# A nanobody against a DUF4160 protein

The starting design was a 121-residue nanobody modelled against a DUF4160 domain-containing protein from Pseudomonadota. Nothing here was measured; every structure and every outcome is a prediction.

Target sequence: MVIVYREYGLSVAIFLNDHEPPHVHVFGDRHAKIGLAGADGRPYLISHYKMKRNDVRRAIAIVNEHQIFLLAKWRDFHG

Starting design: EVQLVESGGGLVQPGGSLRLSCAASGSTLSDSPTAWYRQAPGKGRELVAGILSDDNNIYADSVKGRFTISRDNAKNTLYLQMNSLRPEDTAVYYCAFYSDRSPGSSIKTYWGQGTLVTVSS

Backbone model:
Amino acid sequence: MVIVYREYGLSVAIFLNDHEPPHVHVFGDRHAKIGLAGADGRPYLISHYKMKRNDVRRAIAIVNEHQIFLLAKWRDFHG
Amino acid sequence: EVQLVESGGGLVQPGGSLRLSCAASGSTLSDSPTAWYRQAPGKGRELVAGILSDDNNIYADSVKGRFTISRDNAKNTLYLQMNSLRPEDTAVYYCAFYSDRSPGSSIKTYWGQGTLVTVSS
């Protein structure tokens, strides 16, 4: 995996062996998988493992703030 | 300092067309990902179309086949051609520019002021 951004004690990573749809992994005390653009063009929660509601909210906000960058990085790694 | 200025919004009937422009200064659009976003009243901001790299564009499913993103590098300007407009396309449209200052550090998206598009009969 490649960590591409950090903020608020959360690390955003792209896994090199992952598949569509474009998504990132957000790690803190727990982790979440967040899709980069849903049907409405917004990031969406795919899954999380015991992540606190505030950390899920922050993770989605970070991905939303950096969405176009994260999409560009996804394309750089996955073609 | 990066500045983004959107223009071209207005009132248009369903089925009509508009072309949005976003003039950039303080940075070069061709060096970084750029995109158009929109925000309808009472909703969150959503990605409409993006230029991720040369010849690598992305579109929201709701606009594919109707909207075309393009960039004029000589004018440092991002465009959104909007055809076959529908009432649900009504929103403030923002251009966005991603600035990558250094690897692994602060990453910042710059936003314009927005231009209002209203699609109504």

Numbering runs sequentially along each chain, without an antibody scheme. Residues are the nanobody's unless marked as the target's.

The nanobody sat against a target helix. Pro33 and Ala35 of CDR1, Leu52 and Ile58 of CDR2, and Tyr98 of CDR3 covered a nonpolar face formed by target Ile68, Phe69, Leu71 and Ala72, while Ile107 touched target Tyr5 and Phe69. From the framework, Tyr37 hydrogen-bonded to target Gln67, and the Leu47 backbone paired with that of target Gly41.

## CDR3 around target Phe69

The Y98Q variant honestly looked like a wash in the prediction. Tyr98 had rested on target Phe69; glutamine kept that contact and also reached target Ile68, with no evident benefit. The starting design remained the incumbent, the best design so far.

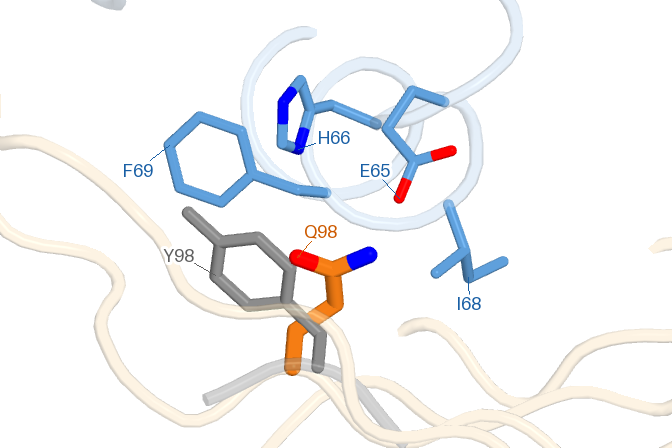
Y98Q near target Glu65, His66, Ile68 and Phe69, with the old side chain gray, the new one orange and target residues blue. In every panel, a dashed line is a polar contact in that particular model; the text follows the consensus of the predictions, so the two can differ.

Per the model, S106N+I107P probably enhanced recognition of the target. Ser106 had lacked a lasting partner, whereas Asn106 lay against target Tyr5, and Pro107 kept the isoleucine's contacts with target Tyr5 and Phe69. The added contact or a proline-stiffened loop may have helped, but neither substitution was tried alone. Both were carried forward.

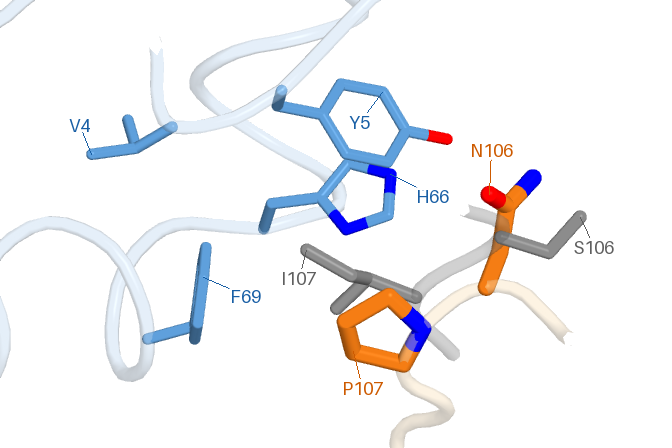
S106N+I107P beside target Val4, Tyr5, His66 and Phe69.

## The CDR loops and the target helix

With L52F, predicted binding deteriorated relative to the incumbent. Leucine had touched target Ile68, Leu71 and Ala72; the larger ring kept the last two but traded target Ile68 for target Arg75. Ile58 also came away from target Leu71, although the Gly44 backbone gained a hydrogen bond to target Arg42. The ring may have fitted poorly among these neighbours, and Leu52 stayed.

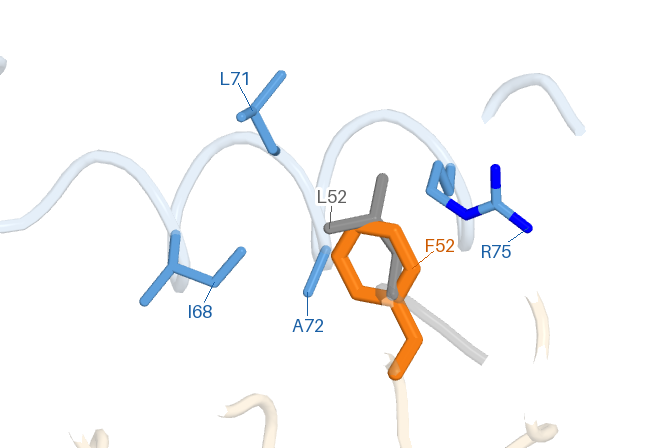
L52F against target Ile68, Leu71, Ala72 and Arg75.

The P33A variant looked like a better binder than the incumbent in the model. Proline had been resting on target Ala72, and alanine met target Ile68 instead, perhaps because its smaller size let CDR1 settle differently. The Gly44 bond appeared and the Ile58 contact vanished just as with L52F, so those shifts did not explain the gain. Ala33 was kept.

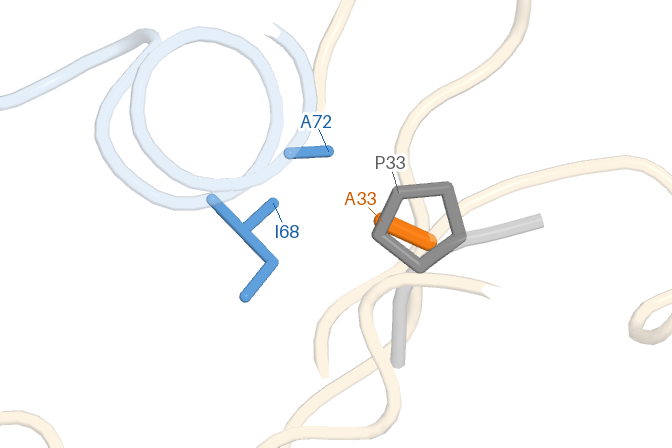
P33A beside target Ile68 and Ala72.

After R101A, the nanobody was predicted to bind more loosely. Neither arginine nor alanine held a steady contact from this CDR3 position, so the contacts offered no explanation. Arg101 stayed.

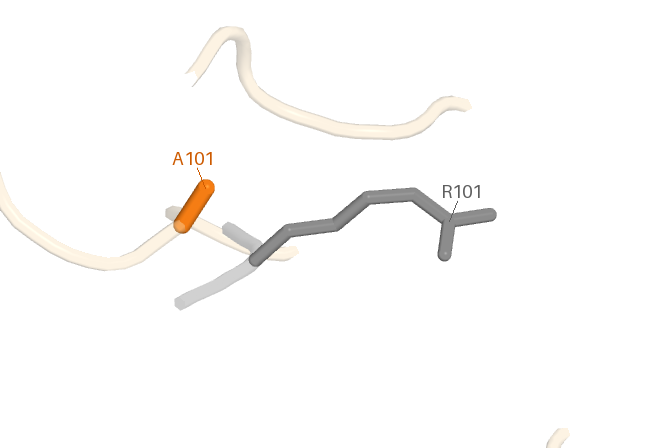
R101A, with no target residue near enough to draw.

The A33S+L52P variant was computed to bind far less strongly than the incumbent and was dropped. Ala33 had touched target Ile68, and Leu52 had spanned target Ile68, Leu71, Ala72 and Arg75, but the variant could not be placed reliably. A hydroxyl on a nonpolar face or a proline distorting CDR2 could each have been responsible.

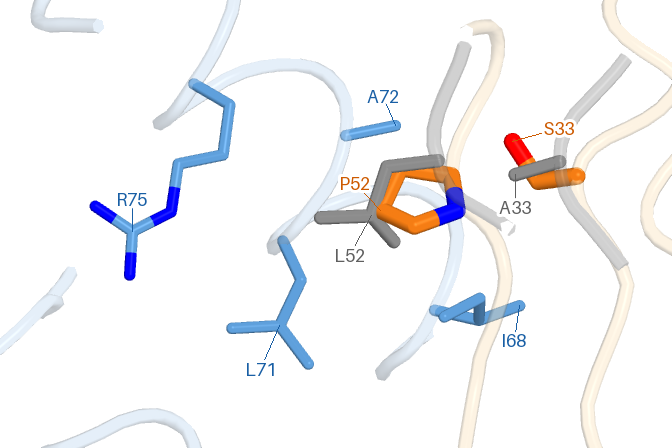
A33S+L52P with target Ile68, Leu71, Ala72 and Arg75.

Tried again with Ala33 in place, L52F honestly looked like a predicted improvement. The ring again covered target Leu71, Ala72 and Arg75 while giving up target Ile68. This time Arg45 formed a salt bridge with target Glu65, Asp54 formed one with target Arg75, and Tyr98 reached target Ala72. Only P33A separated the two attempts, suggesting that removing the proline let the interface accommodate the ring. This variant became the incumbent.

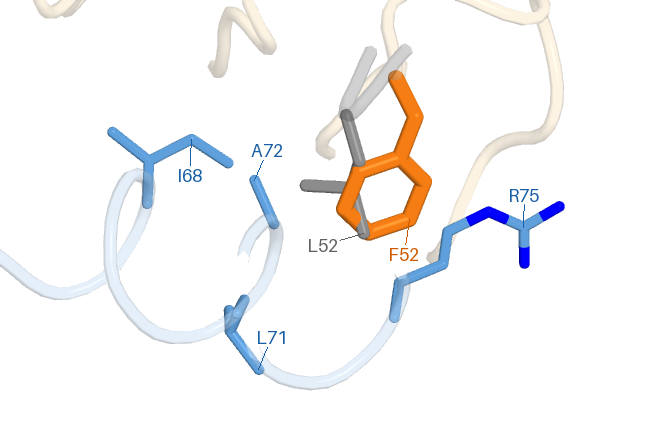
L52F with target Ile68, Leu71, Ala72 and Arg75.

According to the model, T34W+A35L probably impaired recognition severely. Thr34 had only grazed target Ile68, while Ala35 sat directly against it. The variant had no trustworthy placement and was discarded. Crowding at the helix or within the nanobody was plausible, though neither substitution could be singled out.

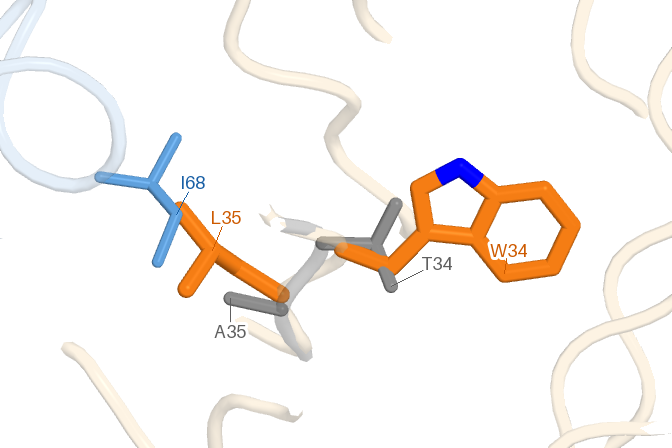
T34W+A35L laid onto the earlier design's pose, beside target Ile68.

With F52R, predicted binding fell far below the incumbent's. The phenyl ring had covered target Leu71, Ala72 and Arg75, whereas arginine yielded no dependable complex. A positive charge probably suited neither the nonpolar patch nor the target arginine bordering it. Phe52 stayed.

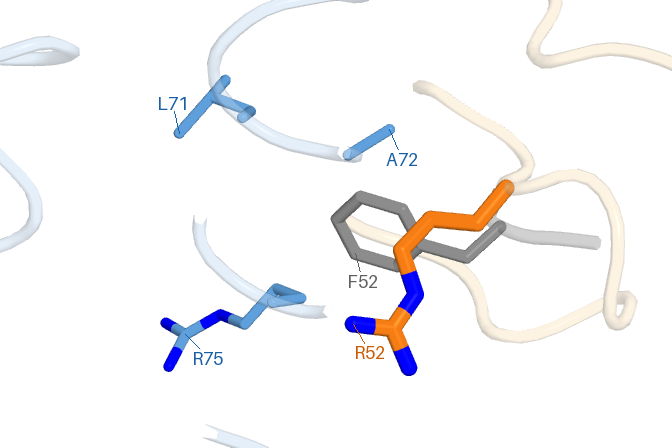
F52R near target Leu71, Ala72 and Arg75.

## Target Arg75 and the surrounding interface

The S30D+I58Q variant looked like a far worse binder than the incumbent in the model. Position 30 had no regular partner before or after. Ile58 had skimmed target Leu71, while Gln58 hydrogen-bonded to target Arg75, and Asn56 exchanged its packing against that arginine for a backbone hydrogen bond. Asp100 lost its salt bridge to target Lys73, and Trp111 its hydrogen bond to target Glu65. The new bonds apparently did not repay the losses, and the pair was dropped.

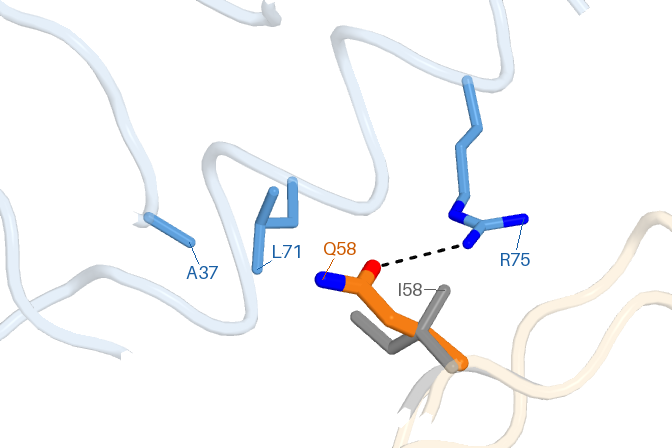
I58Q near target Ala37, Leu71 and Arg75.

After N56Y, the nanobody was expected to bind as before. Both side chains leaned on target Arg75, and the ring found no additional partner. Asn56 was retained.

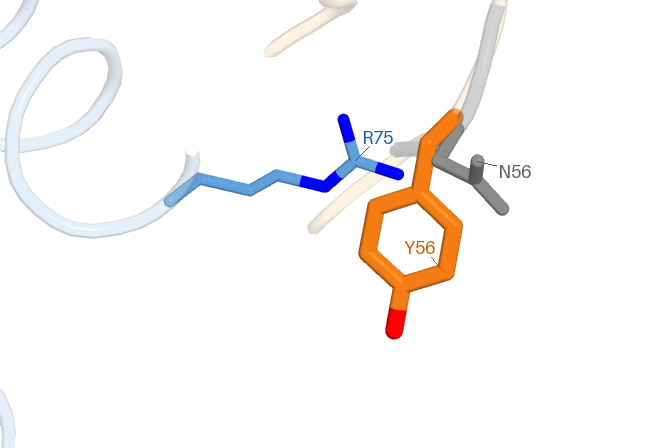
N56Y beside target Arg75.

The T34M variant was computed to bind about as strongly as the incumbent. Methionine, like threonine, merely brushed target Ile68, so its extra length seemed to add nothing. Thr34 stayed.

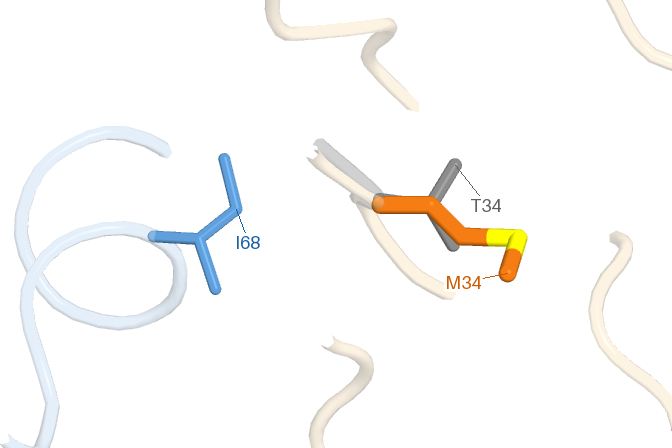
T34M near target Ile68.

The F52M+Y98V variant frankly looked like a step backward in the prediction. Met52 kept the phenylalanine's partners, while Val98 held target Ile68 and Phe69 but no longer reached target Ala72. Ala33 left target Ile68, Tyr37 swapped a hydrogen bond to that residue's backbone for packing, and the Arg45 salt bridge disappeared. Either ring might have helped seat the nanobody, and both were retained.

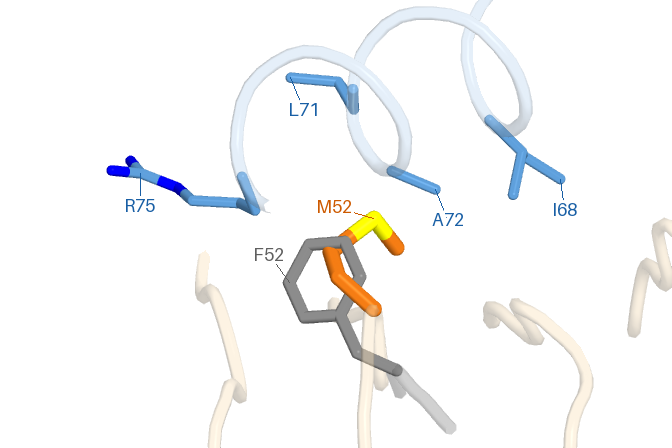
F52M with target Ile68, Leu71, Ala72 and Arg75.

Per the model, R101A, repeated with Phe52 present, probably left recognition intact. Again neither side chain engaged the target steadily, so the contacts did not show why the earlier penalty had gone. The incumbent was unchanged.

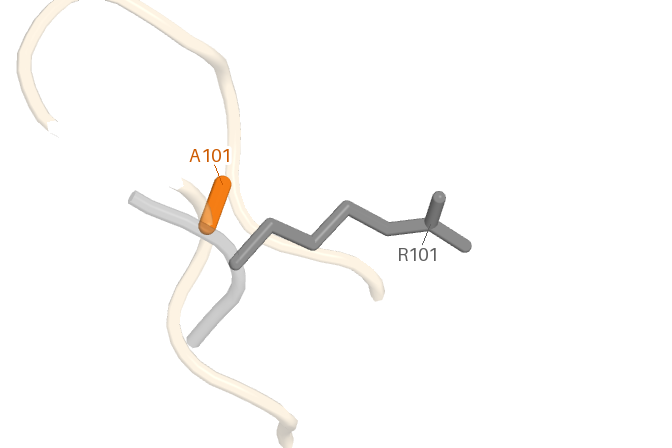
R101A, with no target residue within drawing distance.

With T34M+I58Q, modelled binding deteriorated, and the incumbent stood. Met34 still only grazed target Ile68, and Gln58 again left target Leu71 to bond with target Arg75. Asn56 lost its packing on that arginine, Tyr37 its bond to the target Ile68 backbone, and Arg45 its salt bridge. Because T34M alone had been neutral, glutamine was the likelier cause, perhaps by competing with Asn56.

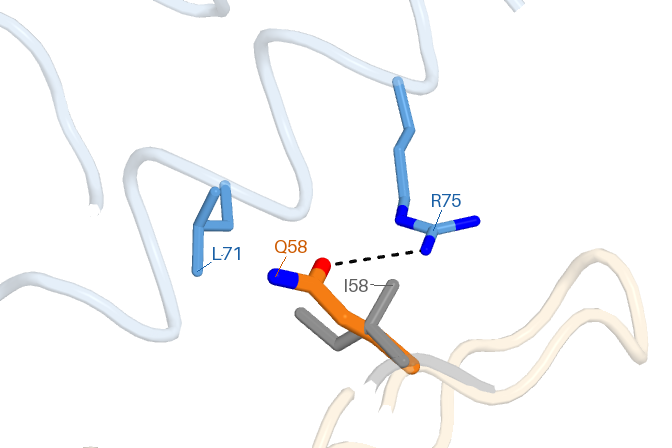
I58Q beside target Leu71 and Arg75.

The D54R variant looked, by prediction, like a far worse binder than the incumbent. Aspartate had formed a salt bridge with target Arg75; arginine found no stable partner, consistent with repulsion between like charges. Phe52 gained target Ile68 and Asp61 engaged target Ala39, but the Arg45 bridge, the Tyr37 bond to target Ile68 and the Tyr98 contact with target Ala72 were lost. Asp54 stayed.

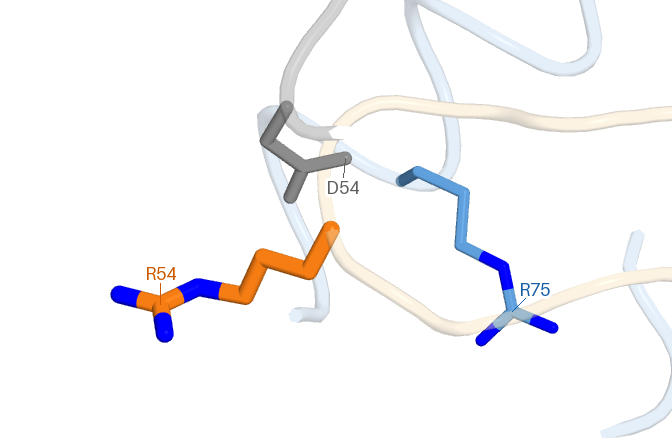
D54R near target Arg75.

After D55N, predicted binding was much as before. Neither residue made lasting contact with the target, suggesting that this charge, unlike its neighbour's, was dispensable. The substitution was not adopted.

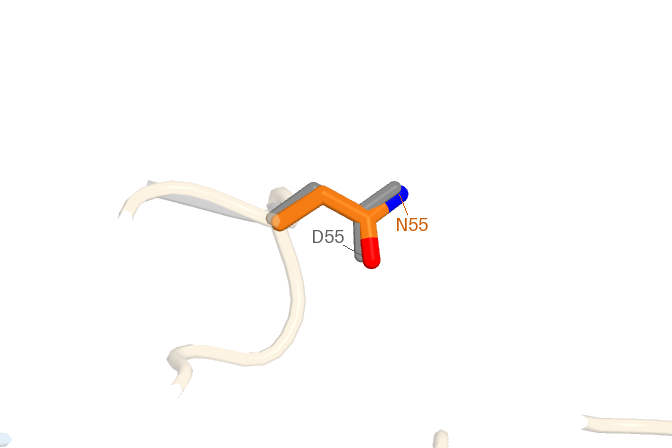
D55N, with no target residue close enough to show.

## The whole interface

The best design carried P33A+L52F+S106N+I107P. It was predicted to bind far better than the start, with moderate confidence in the modelled interface.

Final design: EVQLVESGGGLVQPGGSLRLSCAASGSTLSDSATAWYRQAPGKGRELVAGIFSDDNNIYADSVKGRFTISRDNAKNTLYLQMNSLRPEDTAVYYCAFYSDRSPGSNPKTYWGQGTLVTVSS

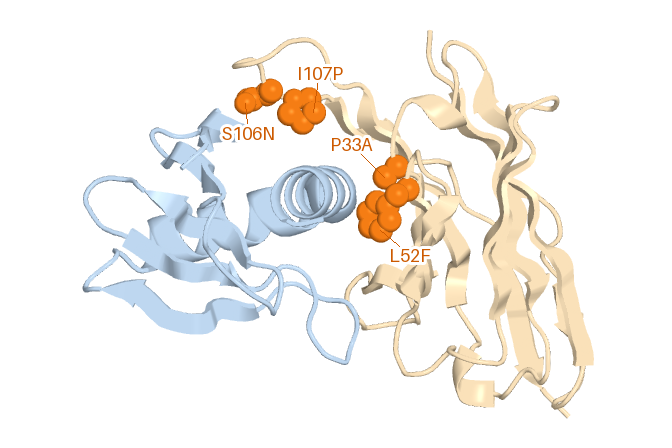
The final complex, with the target pale blue, the nanobody pale orange and side chains that differ from the start as orange spheres.

The predictions favored a close nonpolar fit to the target helix: small alanines at 33 and 35 against target Ile68, Tyr98 across target Ile68, Phe69 and Ala72, and Phe52 over target Leu71, Ala72 and Arg75. Phenylalanine helped only after position 33 had become alanine. In CDR3, Asn106 and Pro107 were favored as a pair beside target Tyr5.

Around that core, the favored design matched charges: Asp54 with target Arg75, Asp100 with target Lys73, Arg45 with target Glu65, and Glu46 with target Arg42. Of these, only Asp54 was tested directly. Tyr37, Leu47 and Trp111 added framework hydrogen bonds.

The predictions argued against arginine at 52 or 54, the pairs A33S+L52P, T34W+A35L and F52M+Y98V, and probably glutamine at 58, whose new hydrogen bond came both times with the loss of established contacts.